Engineer: The binder covers a surface of Methylobacterium nodulans phosphopantetheine adenylyltransferase made of a helix face and neighbouring loops and strands.

The target is: MNRTALYAGSFDPVTNGHVDVIRQACRLVGRLVIAIGVHPGKTPLFSAEERAELIRATCDPIAAAEGSALEVVTFDDLAVSAARRAGASLFIRGLRDGTDLDYEMQLAGMNSAMAPEVQTVFLPASTGVRPITATLVRQIAAMGGDVRPFVPELVAERLEARFAKP

The starting 79-residue minibinder is: SEAEDRLAELLFDFFRERDFPRAERKAREVVEDVEDEELREKLLEAFYLAIQSPAFDDDYDASEEDLVDSFEDYAAQIN

Predicted structure:
């Protein structure tokens, strides 16, 4: 059975932690839909179009290597609605530690109540990427720190360009 | 509105209790006072959207006020 999974998030920007989850998910399913969240009250660092570009540039080769189809979409509603539009039977979520699990179990319960046909799959973060969050990456970049350990090379270049002095 | 204020209070409760089924039951009771069924469903959706938002930013340590701010952002789109 060839399954479709949805991996939803802000991806502002995509990090090595996200890439780790995407690689793992591509090994589990034939089609992975990356759903980029759009929030009405927040100004993202990168536009939805830029976020999609960075994801495809980094992850298209990974998906091809694993034999999976990768799609990138945007959504501004509930993840269950995005999953239904994508024809997904699985939600993919990465877990770094027990703090993540506490909150993610509540979300899995919420999503299961709304869309029992879509199961949540938790993927453990690889040891080397566990501390990485997009929020931390944005903070480091804004302070002039080196983000290369935490993000794909293209993302690092775009972050440096974004915060470069004129 | 009064319903929006009460829903925001329930987000504070959810943040502390980490008990979605309880938060949902209370939120449904709050919106029973809203006569417009479409508005009722949109307010509940904004409540759910606020709860899902921290996971997408990897910010599970977000403050109670961040959840409320997110709810208010989504609720403002109804009007």
């Amino acid at each position: 059975m060839n399954r479709t999974a949805l991996y939803a998030g802000s991806f502002d920007p995509v990090t090595n932690g996200h890439v780790d989850v995407i690689r793992q998910a591509c090994r589990l399913v034939g089609r992975l839909v990356i759903a980029i969240g759009v929030h009405p009250g927040k100004t993202p660092l990168f536009s939805a179009e830029e976020r999609a570009e960075l994801i495809r540039a980094t992850c298209d080769p990974i998906a091809a290597a694993e034999g999976s189809a990768l799609e990138v979409v945007t959504f501004d509603d509930l993840a269950v609605s995005a999953a239904r539009r994508a024809g997904a039977s699985l939600f993919i979520r990465g877990l770094r530690d027990g703090t993540d699990l506490d909150y993610e179990m509540q979300l899995a319960g919420m999503n299961s109540a709304m869309a029992p046909e879509v199961q949540t799959v938790f993927l453990p973060a690889s040891t080397g990427v566990r501390p990485i969050t997009a929020t931390l990456v944005r903070q480091i970049a804004a302070m002039g720190g080196d983000v290369r350990p935490f993000v794909p090379e293209l993302v690092a270049e775009r972050l440096e360009a974004r915060f470069a002095k004129p | 509105s009064e319903a929006e204020d009460r829903l925001a209070e329930l987000l504070f409760d959810f943040f502390r209790e980490r008990d979605f089924p309880r938060a949902e039951r209370k939120a449904r009771e709050v919106v029973e006072d809203v006569e417009d069924e479409e508005l009722r469903e949109k307010l509940l959706e904004a409540f759910y959207l606020a709860i899902q938002s921290p996971a997408f930013d990897d910010d599970y340590d977000a403050s109670e006020e961040d959840l409320v701010d997110s709810f208010e952002d989504y609720a403002a789109q109804i009007n």

Analyst: Every structure and binding effect here comes from computed models of the complex, not from measurement.

Engineer: Binder Q52, in helix 3, hydrogen-bonds to the backbone of target D77 and A79 and rests on L78. Binder D73, in helix 4, touches target G41. Is Q52Y/D73L an improvement?

Analyst: No, a large predicted regression, with no reliable placement of the binder. Tyrosine probably cannot reproduce the glutamine amide's backbone bonds, though D73L may contribute.

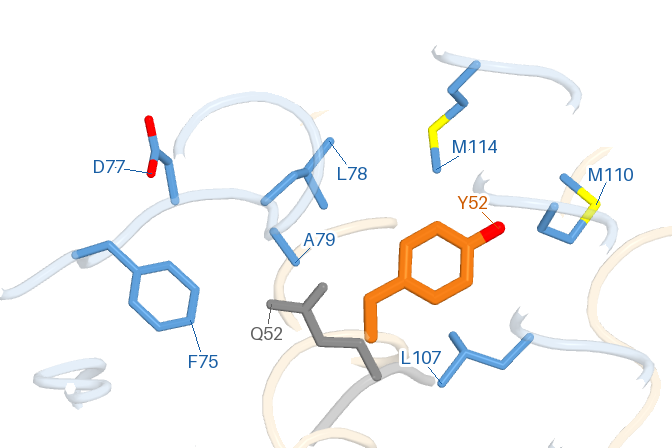
Q52Y near target D77, L78 and A79, with the old side chain gray, the new one orange and target residues blue. Only one of the repeated predictions is pictured each time, with dashes for its possible hydrogen bonds; the text follows the consensus of the predictions, so the two can differ.

Engineer: Binder R18, in helix 1, forms a salt bridge with target D102 and contacts Y103 and Q106. In helix 4, Y74 hydrogen-bonds to target H39 and, like binder Q77, touches P40. Is R18N/Y74F/Q77S tighter or looser than the reference, our best design so far?

Analyst: Much looser, as modelled, and the binder shifts. N18 loses the salt bridge, F74 lacks the hydroxyl for the H39 bond, and S77 hardly reaches P40. Any of these losses could matter.

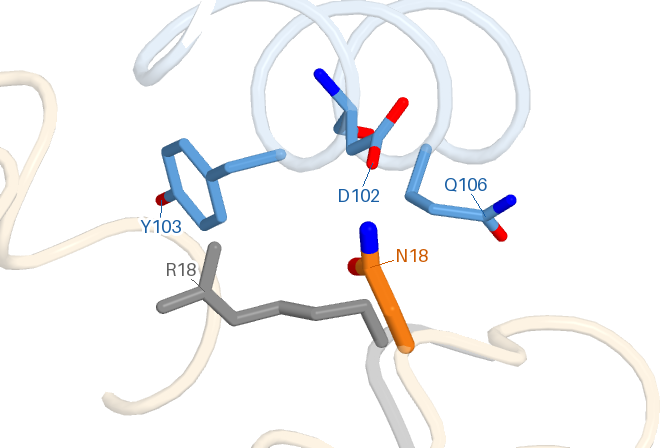
R18N beside target D102, Y103 and Q106.

Engineer: Binder Y48, in helix 3, lies against target M110 and M114, while D66 has no regular partner. What happens if I introduce Y48L/D66E?

Analyst: Predicted binding decreases. L48 keeps both methionines and adds target L78, so its contacts don't explain the drop.

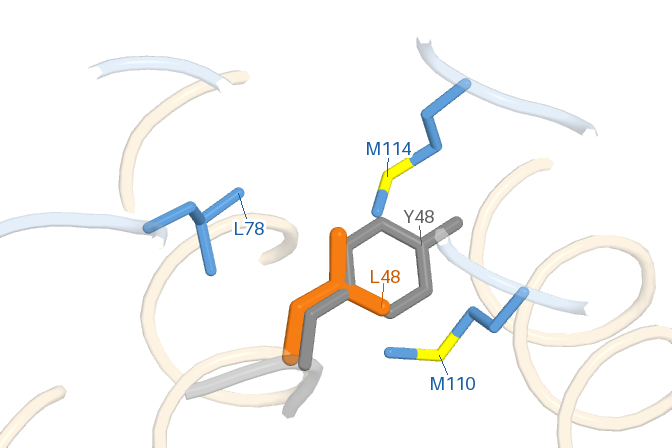
Y48L among target L78, M110 and M114.

Engineer: Binder E17, in helix 1, makes no lasting contact, and D73 touches target G41. Does E17R/D73S make a weaker binder?

Analyst: No, computed binding is about unchanged. R17 finds no partner and S73 only grazes G41, suggesting that the aspartate contributes little.

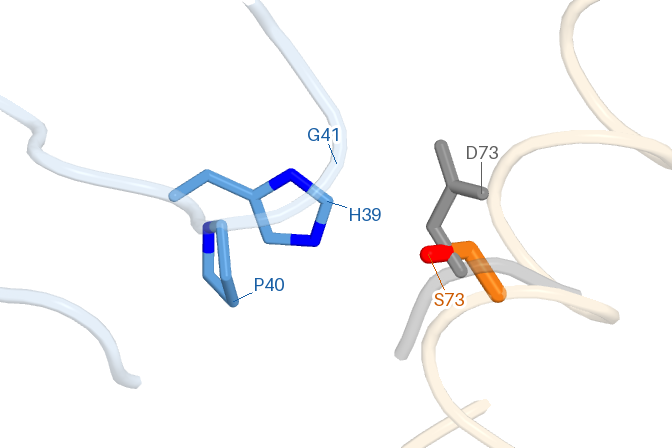
D73S beside target H39, P40 and G41.

Engineer: Binder F14, in helix 1, contacts target Y103 and Q106, loop residue F20 contacts Q106 and M110, and D73 meets G41. Would F14W/F20L/D73Y strengthen binding?

Analyst: No, it is expected to weaken greatly. W14 and L20 keep those partners. Y73 bonds to the G41 backbone and leans on target P40, which binder Q77 releases. The added hydrogen bond doesn't rescue the mutant, and the cause is unclear.

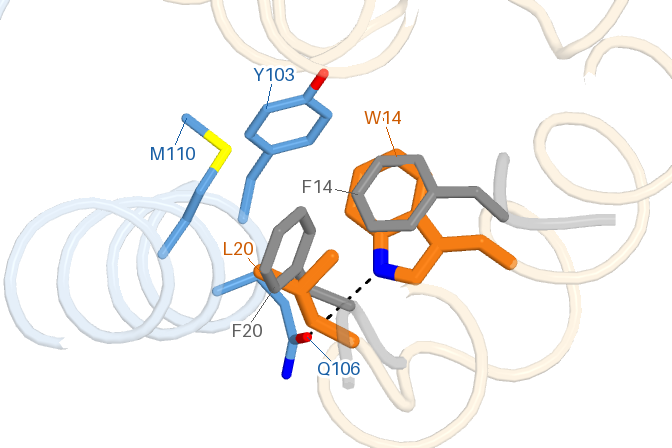
F20L and F14W against target Y103, Q106 and M110.

Engineer: With binder E17 unengaged and Y48 on target M110 and M114, does E17R/Y48L improve binding?

Analyst: No, the prediction is a regression. L48 touches target L78 and M110 but not M114, and binder F14 loses Y103 and Q106. Since E17R was tolerated earlier, Y48L is the likelier cause.

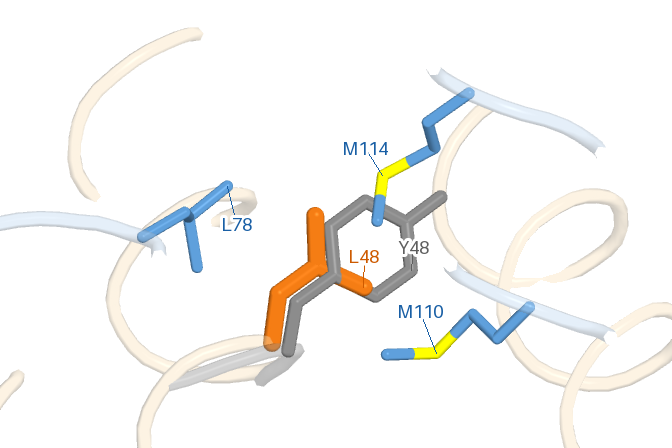
Y48L with target L78, M110 and M114.

Engineer: Binder I51, in helix 3, bonds through its backbone to target Y103, and D73 sits on G41. Is I51L/D73Y tighter or looser than the reference?

Analyst: Far looser in the prediction. L51 keeps its bond and adds target M110. Y73 again engages G41 and P40 as binder Q77 lets go. That repetition hints that a bulky ring suits this target loop poorly.

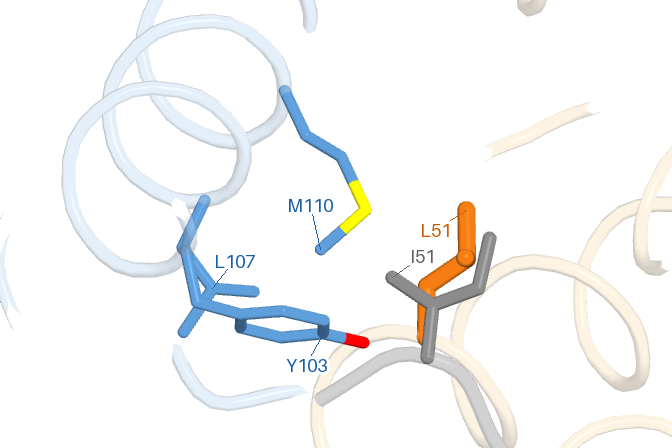
I51L near target Y103, L107 and M110.

Engineer: Binder F14 rests on target Y103 and Q106, and the backbone of A55, in helix 3, bonds to R93. What does F14N/A55M do?

Analyst: Modelled binding decreases. M55 keeps the bond and adds packing against target R93 and L107, but small, polar N14 loses contact. The missing aromatic ring may outweigh the methionine's gains.

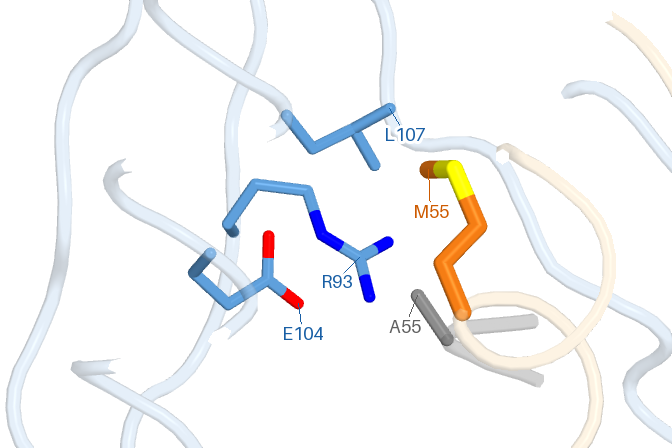
A55M beside target R93, E104 and L107.

Engineer: Binder loop residue D19 grazes target Q106, and Q52 holds the D77 and A79 backbone. Does D19Y/Q52L weaken binding?

Analyst: Yes, it is predicted to be much weaker, with no dependable bound arrangement. Leucine is close to glutamine in size but has no hydrogen-bonding group, a plausible cause, though D19Y isn't excluded.

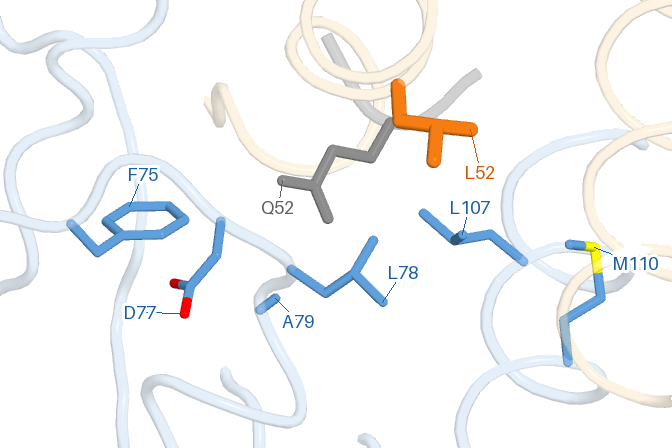
Q52L near target D77, L78 and A79.

Engineer: Binder R6, in helix 1, has no stable contact, and P54, in helix 3, touches target Y103. Would binding get stronger with R6K/P54A?

Analyst: Yes, it is computed to get stronger, and this mutant becomes the reference. K6 stays unengaged and A54 keeps Y103, while binder I51 gains M110, Q52 packs against A79 and Y60 bonds to R93. Removing proline may let the helix settle better, but the edits aren't separated.

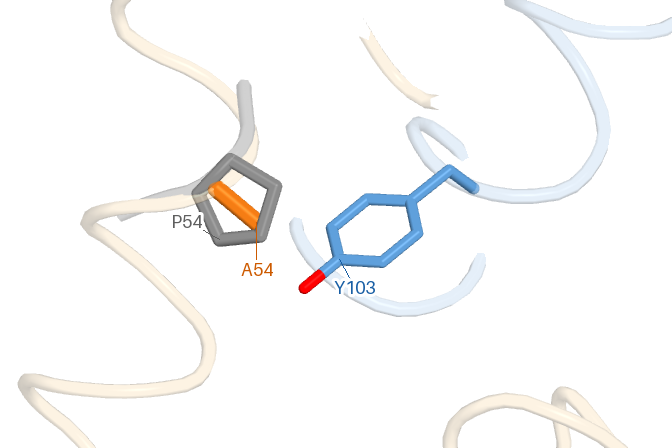
P54A against target Y103.

Engineer: Binder R18 pairs with target D102, and Q52 bonds to D77 and A79. Binder loop residue Y60 bonds to target R93 and E104 and lies against D100 and Y103. Is R18V/Q52I/Y60E an improvement?

Analyst: No, a severe predicted regression, without a trustworthy pose. The edits remove several polar links and could put a negative charge beside acidic D100 and E104, so the blame may be shared.

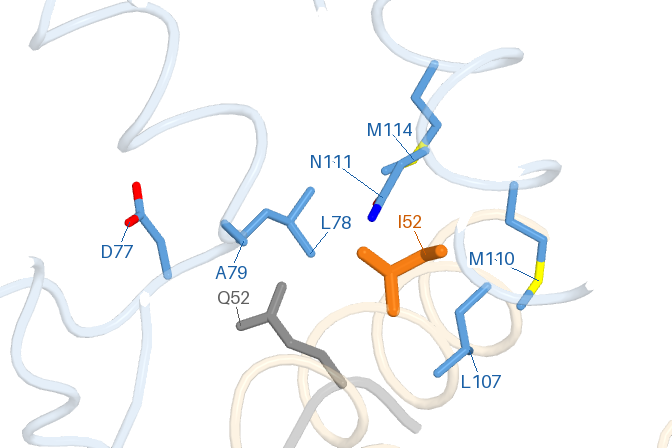
Q52I near target D77, L78, A79 and L107.

Engineer: Binder D19 skims target Q106, L49 in helix 3 contacts D77 and L78, and D73 now touches H39 and G41. Is D19G/L49M/D73S tighter or looser?

Analyst: Tighter, by prediction, and all three edits join the reference. Flexible M49 also reaches target H39, while G19 and S73 make little or no contact. Binder R18 and F20 lose their backbone bonds to Q106, but L7 and L10 gain target M110, and L7 also M114. This broader nonpolar contact may explain the gain.

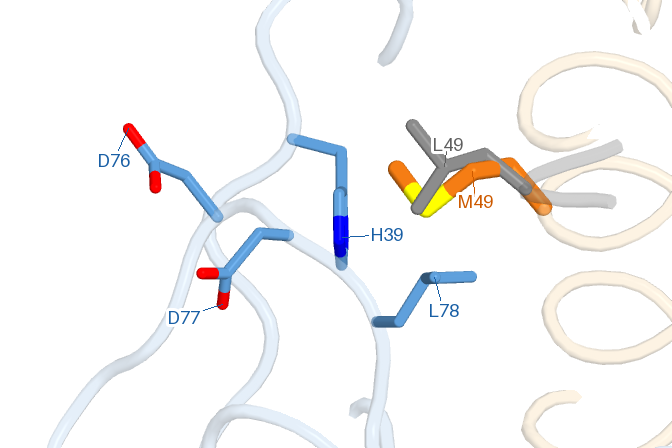
L49M beside target H39, D77 and L78.

Engineer: Binder P21, in helix 2, lacks a steady partner. Y48 now contacts target L78, L107, M110 and M114 and hydrogen-bonds to N111. Suppose I introduce P21S/Y48L?

Analyst: Expected binding falls sharply, and no convincing complex emerges. Leucine cannot make the N111 bond, and losing proline might loosen helix 2, but neither explanation is established.

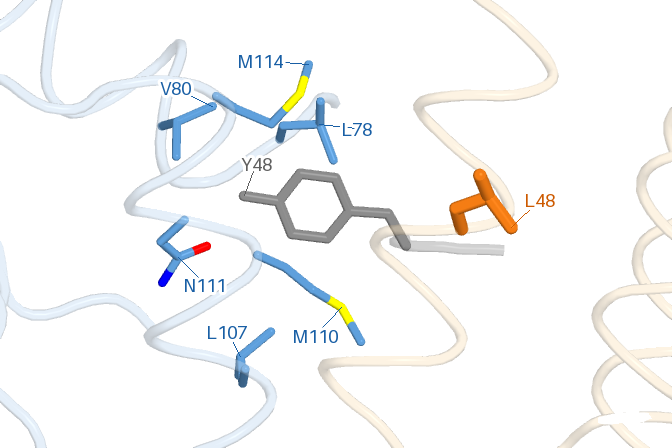
Y48L laid onto the earlier design's pose, near target L78, M110, N111 and M114.

Engineer: Binder A27, also in helix 2, has no regular target contact, and Y48 has those same partners. Does A27L/Y48L make a weaker binder?

Analyst: No, a stronger one in the models, and it becomes the reference. L48 keeps only target L78 and M110, L27 stays off the interface, and binder S70 gains a bond to H39. Y48L accompanied losses before, so context seems decisive. L27 may alter the binder's internal packing, though the contacts don't show why it fares better.

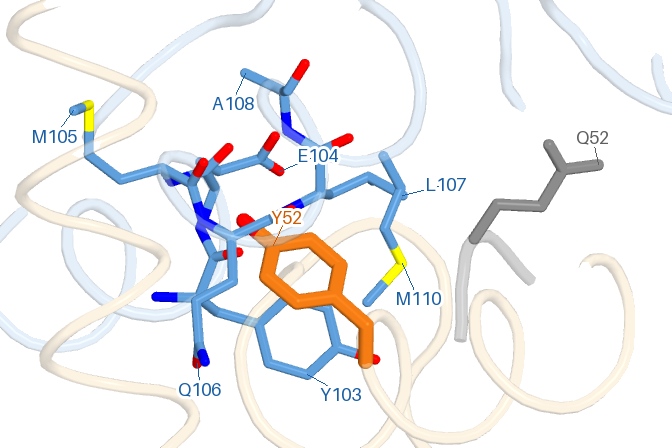
Q52Y laid onto the earlier design's pose, near target Y103, Q106, L107 and M110.

Engineer: One comparison belongs just before that change, against the reference without A27L/Y48L. Binder F14 touches target Y103, Q106 and M110, and Q52 bonds to D77 and A79. Would F14L/Q52Y bind more strongly?

Analyst: No, predicted binding weakens greatly, and the binder's position is uncertain. Losing the glutamine's bonds is again a likely factor. Only A27L/Y48L is carried forward.

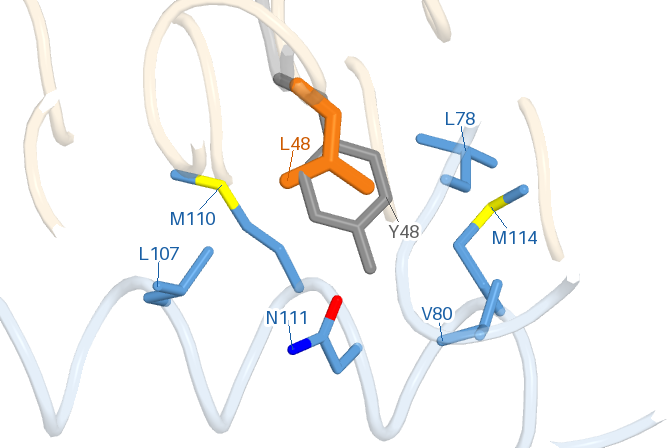
Y48L among target L78, L107, M110 and N111.

Engineer: Binder D13 brushes target Q106, and F56, in helix 3, lies on strand residues A8, G9 and F75. Is D13H/F56Q an improvement?

Analyst: No, modelled binding is neither better nor worse. H13 still brushes Q106. Q56 keeps G9 and bonds to target H39 and, backbone to backbone, S10. Polar contacts may offset the lost ring.

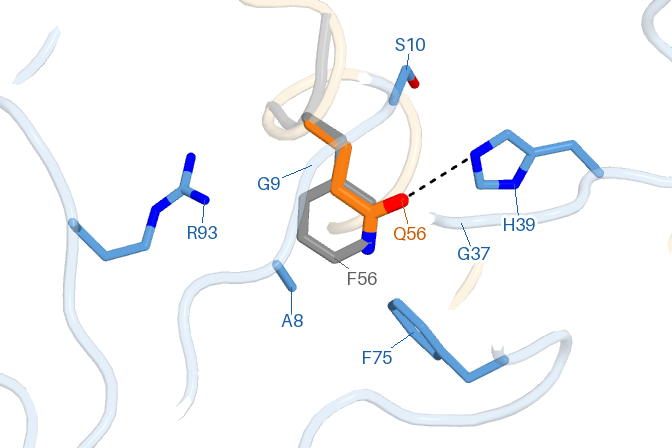
F56Q near target A8, G9, S10, H39 and F75.

Engineer: Binder F14 still touches target Y103, Q106 and M110, and Q52 holds D77 and A79. Is F14Y/Q52Y tighter or looser?

Analyst: Much looser, as computed. Y14 loses Y103. Y52 contacts A79 and L107 and bonds to target N111, but that apparently fails to replace the backbone bonds.

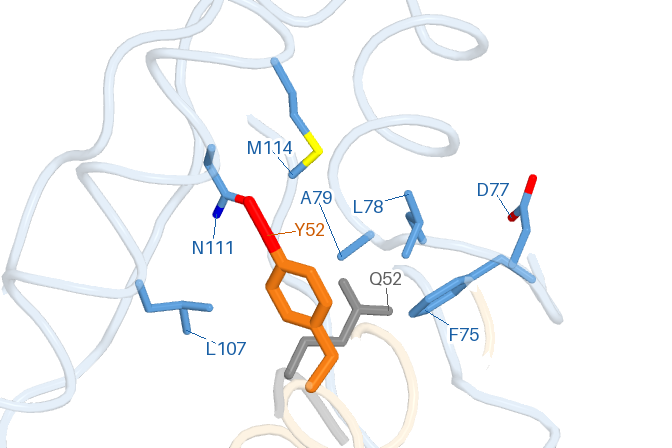
Q52Y among target D77, A79, L107 and N111.

Engineer: Binder D13 hardly meets target Q106, and E45, in helix 3, rests on L78 and M114. What happens with D13E/E45D?

Analyst: Predicted binding stays put. E13 remains marginal and the shorter D45 keeps only L78, so that M114 contact seems dispensable.

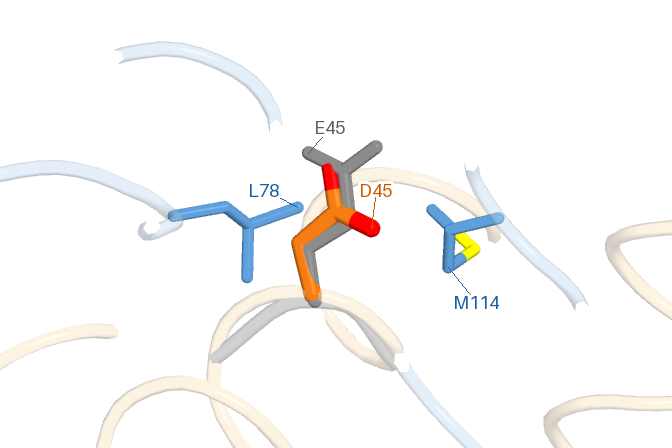
E45D beside target L78 and M114.

Engineer: Which design is best overall?

Analyst: The one carrying R6K/D19G/A27L/Y48L/L49M/P54A/D73S, predicted to bind far better than the start, with a confidently modelled interface: SEAEDKLAELLFDFFRERGFPRAERKLREVVEDVEDEELREKLLEAFLMAIQSAAFDDDYDASEEDLVDSFESYAAQIN

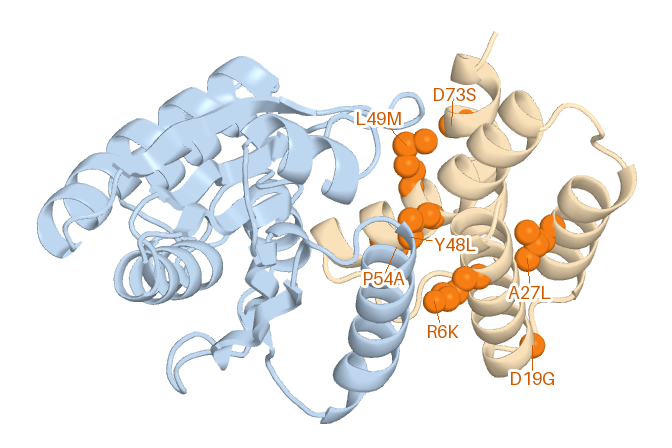
The final complex, target pale blue and binder pale orange, with side chains that differ from the start as orange spheres.

Engineer: What does this target want from a binder?

Analyst: The predictions favor glutamine at binder position 52, bonding to the target backbone at D77 and A79. Every mutant replacing it fares far worse, though none changes it alone. They also favor nonpolar cover for target L78, Y103, M110 and M114, supplied by binder L7, L10, F14, L48, M49 and I51. Around that core, binder R18 pairs with target D102, Y60 bonds to E104, and Y74 covers H39 and P40.

Alanine at binder position 54 and serine at 73 accompany predicted gains, and 56 appears to accept glutamine. Avoid bulky residues at 73, be wary of replacing F14, and treat leucine at 48 as favorable only in the setting that includes L27.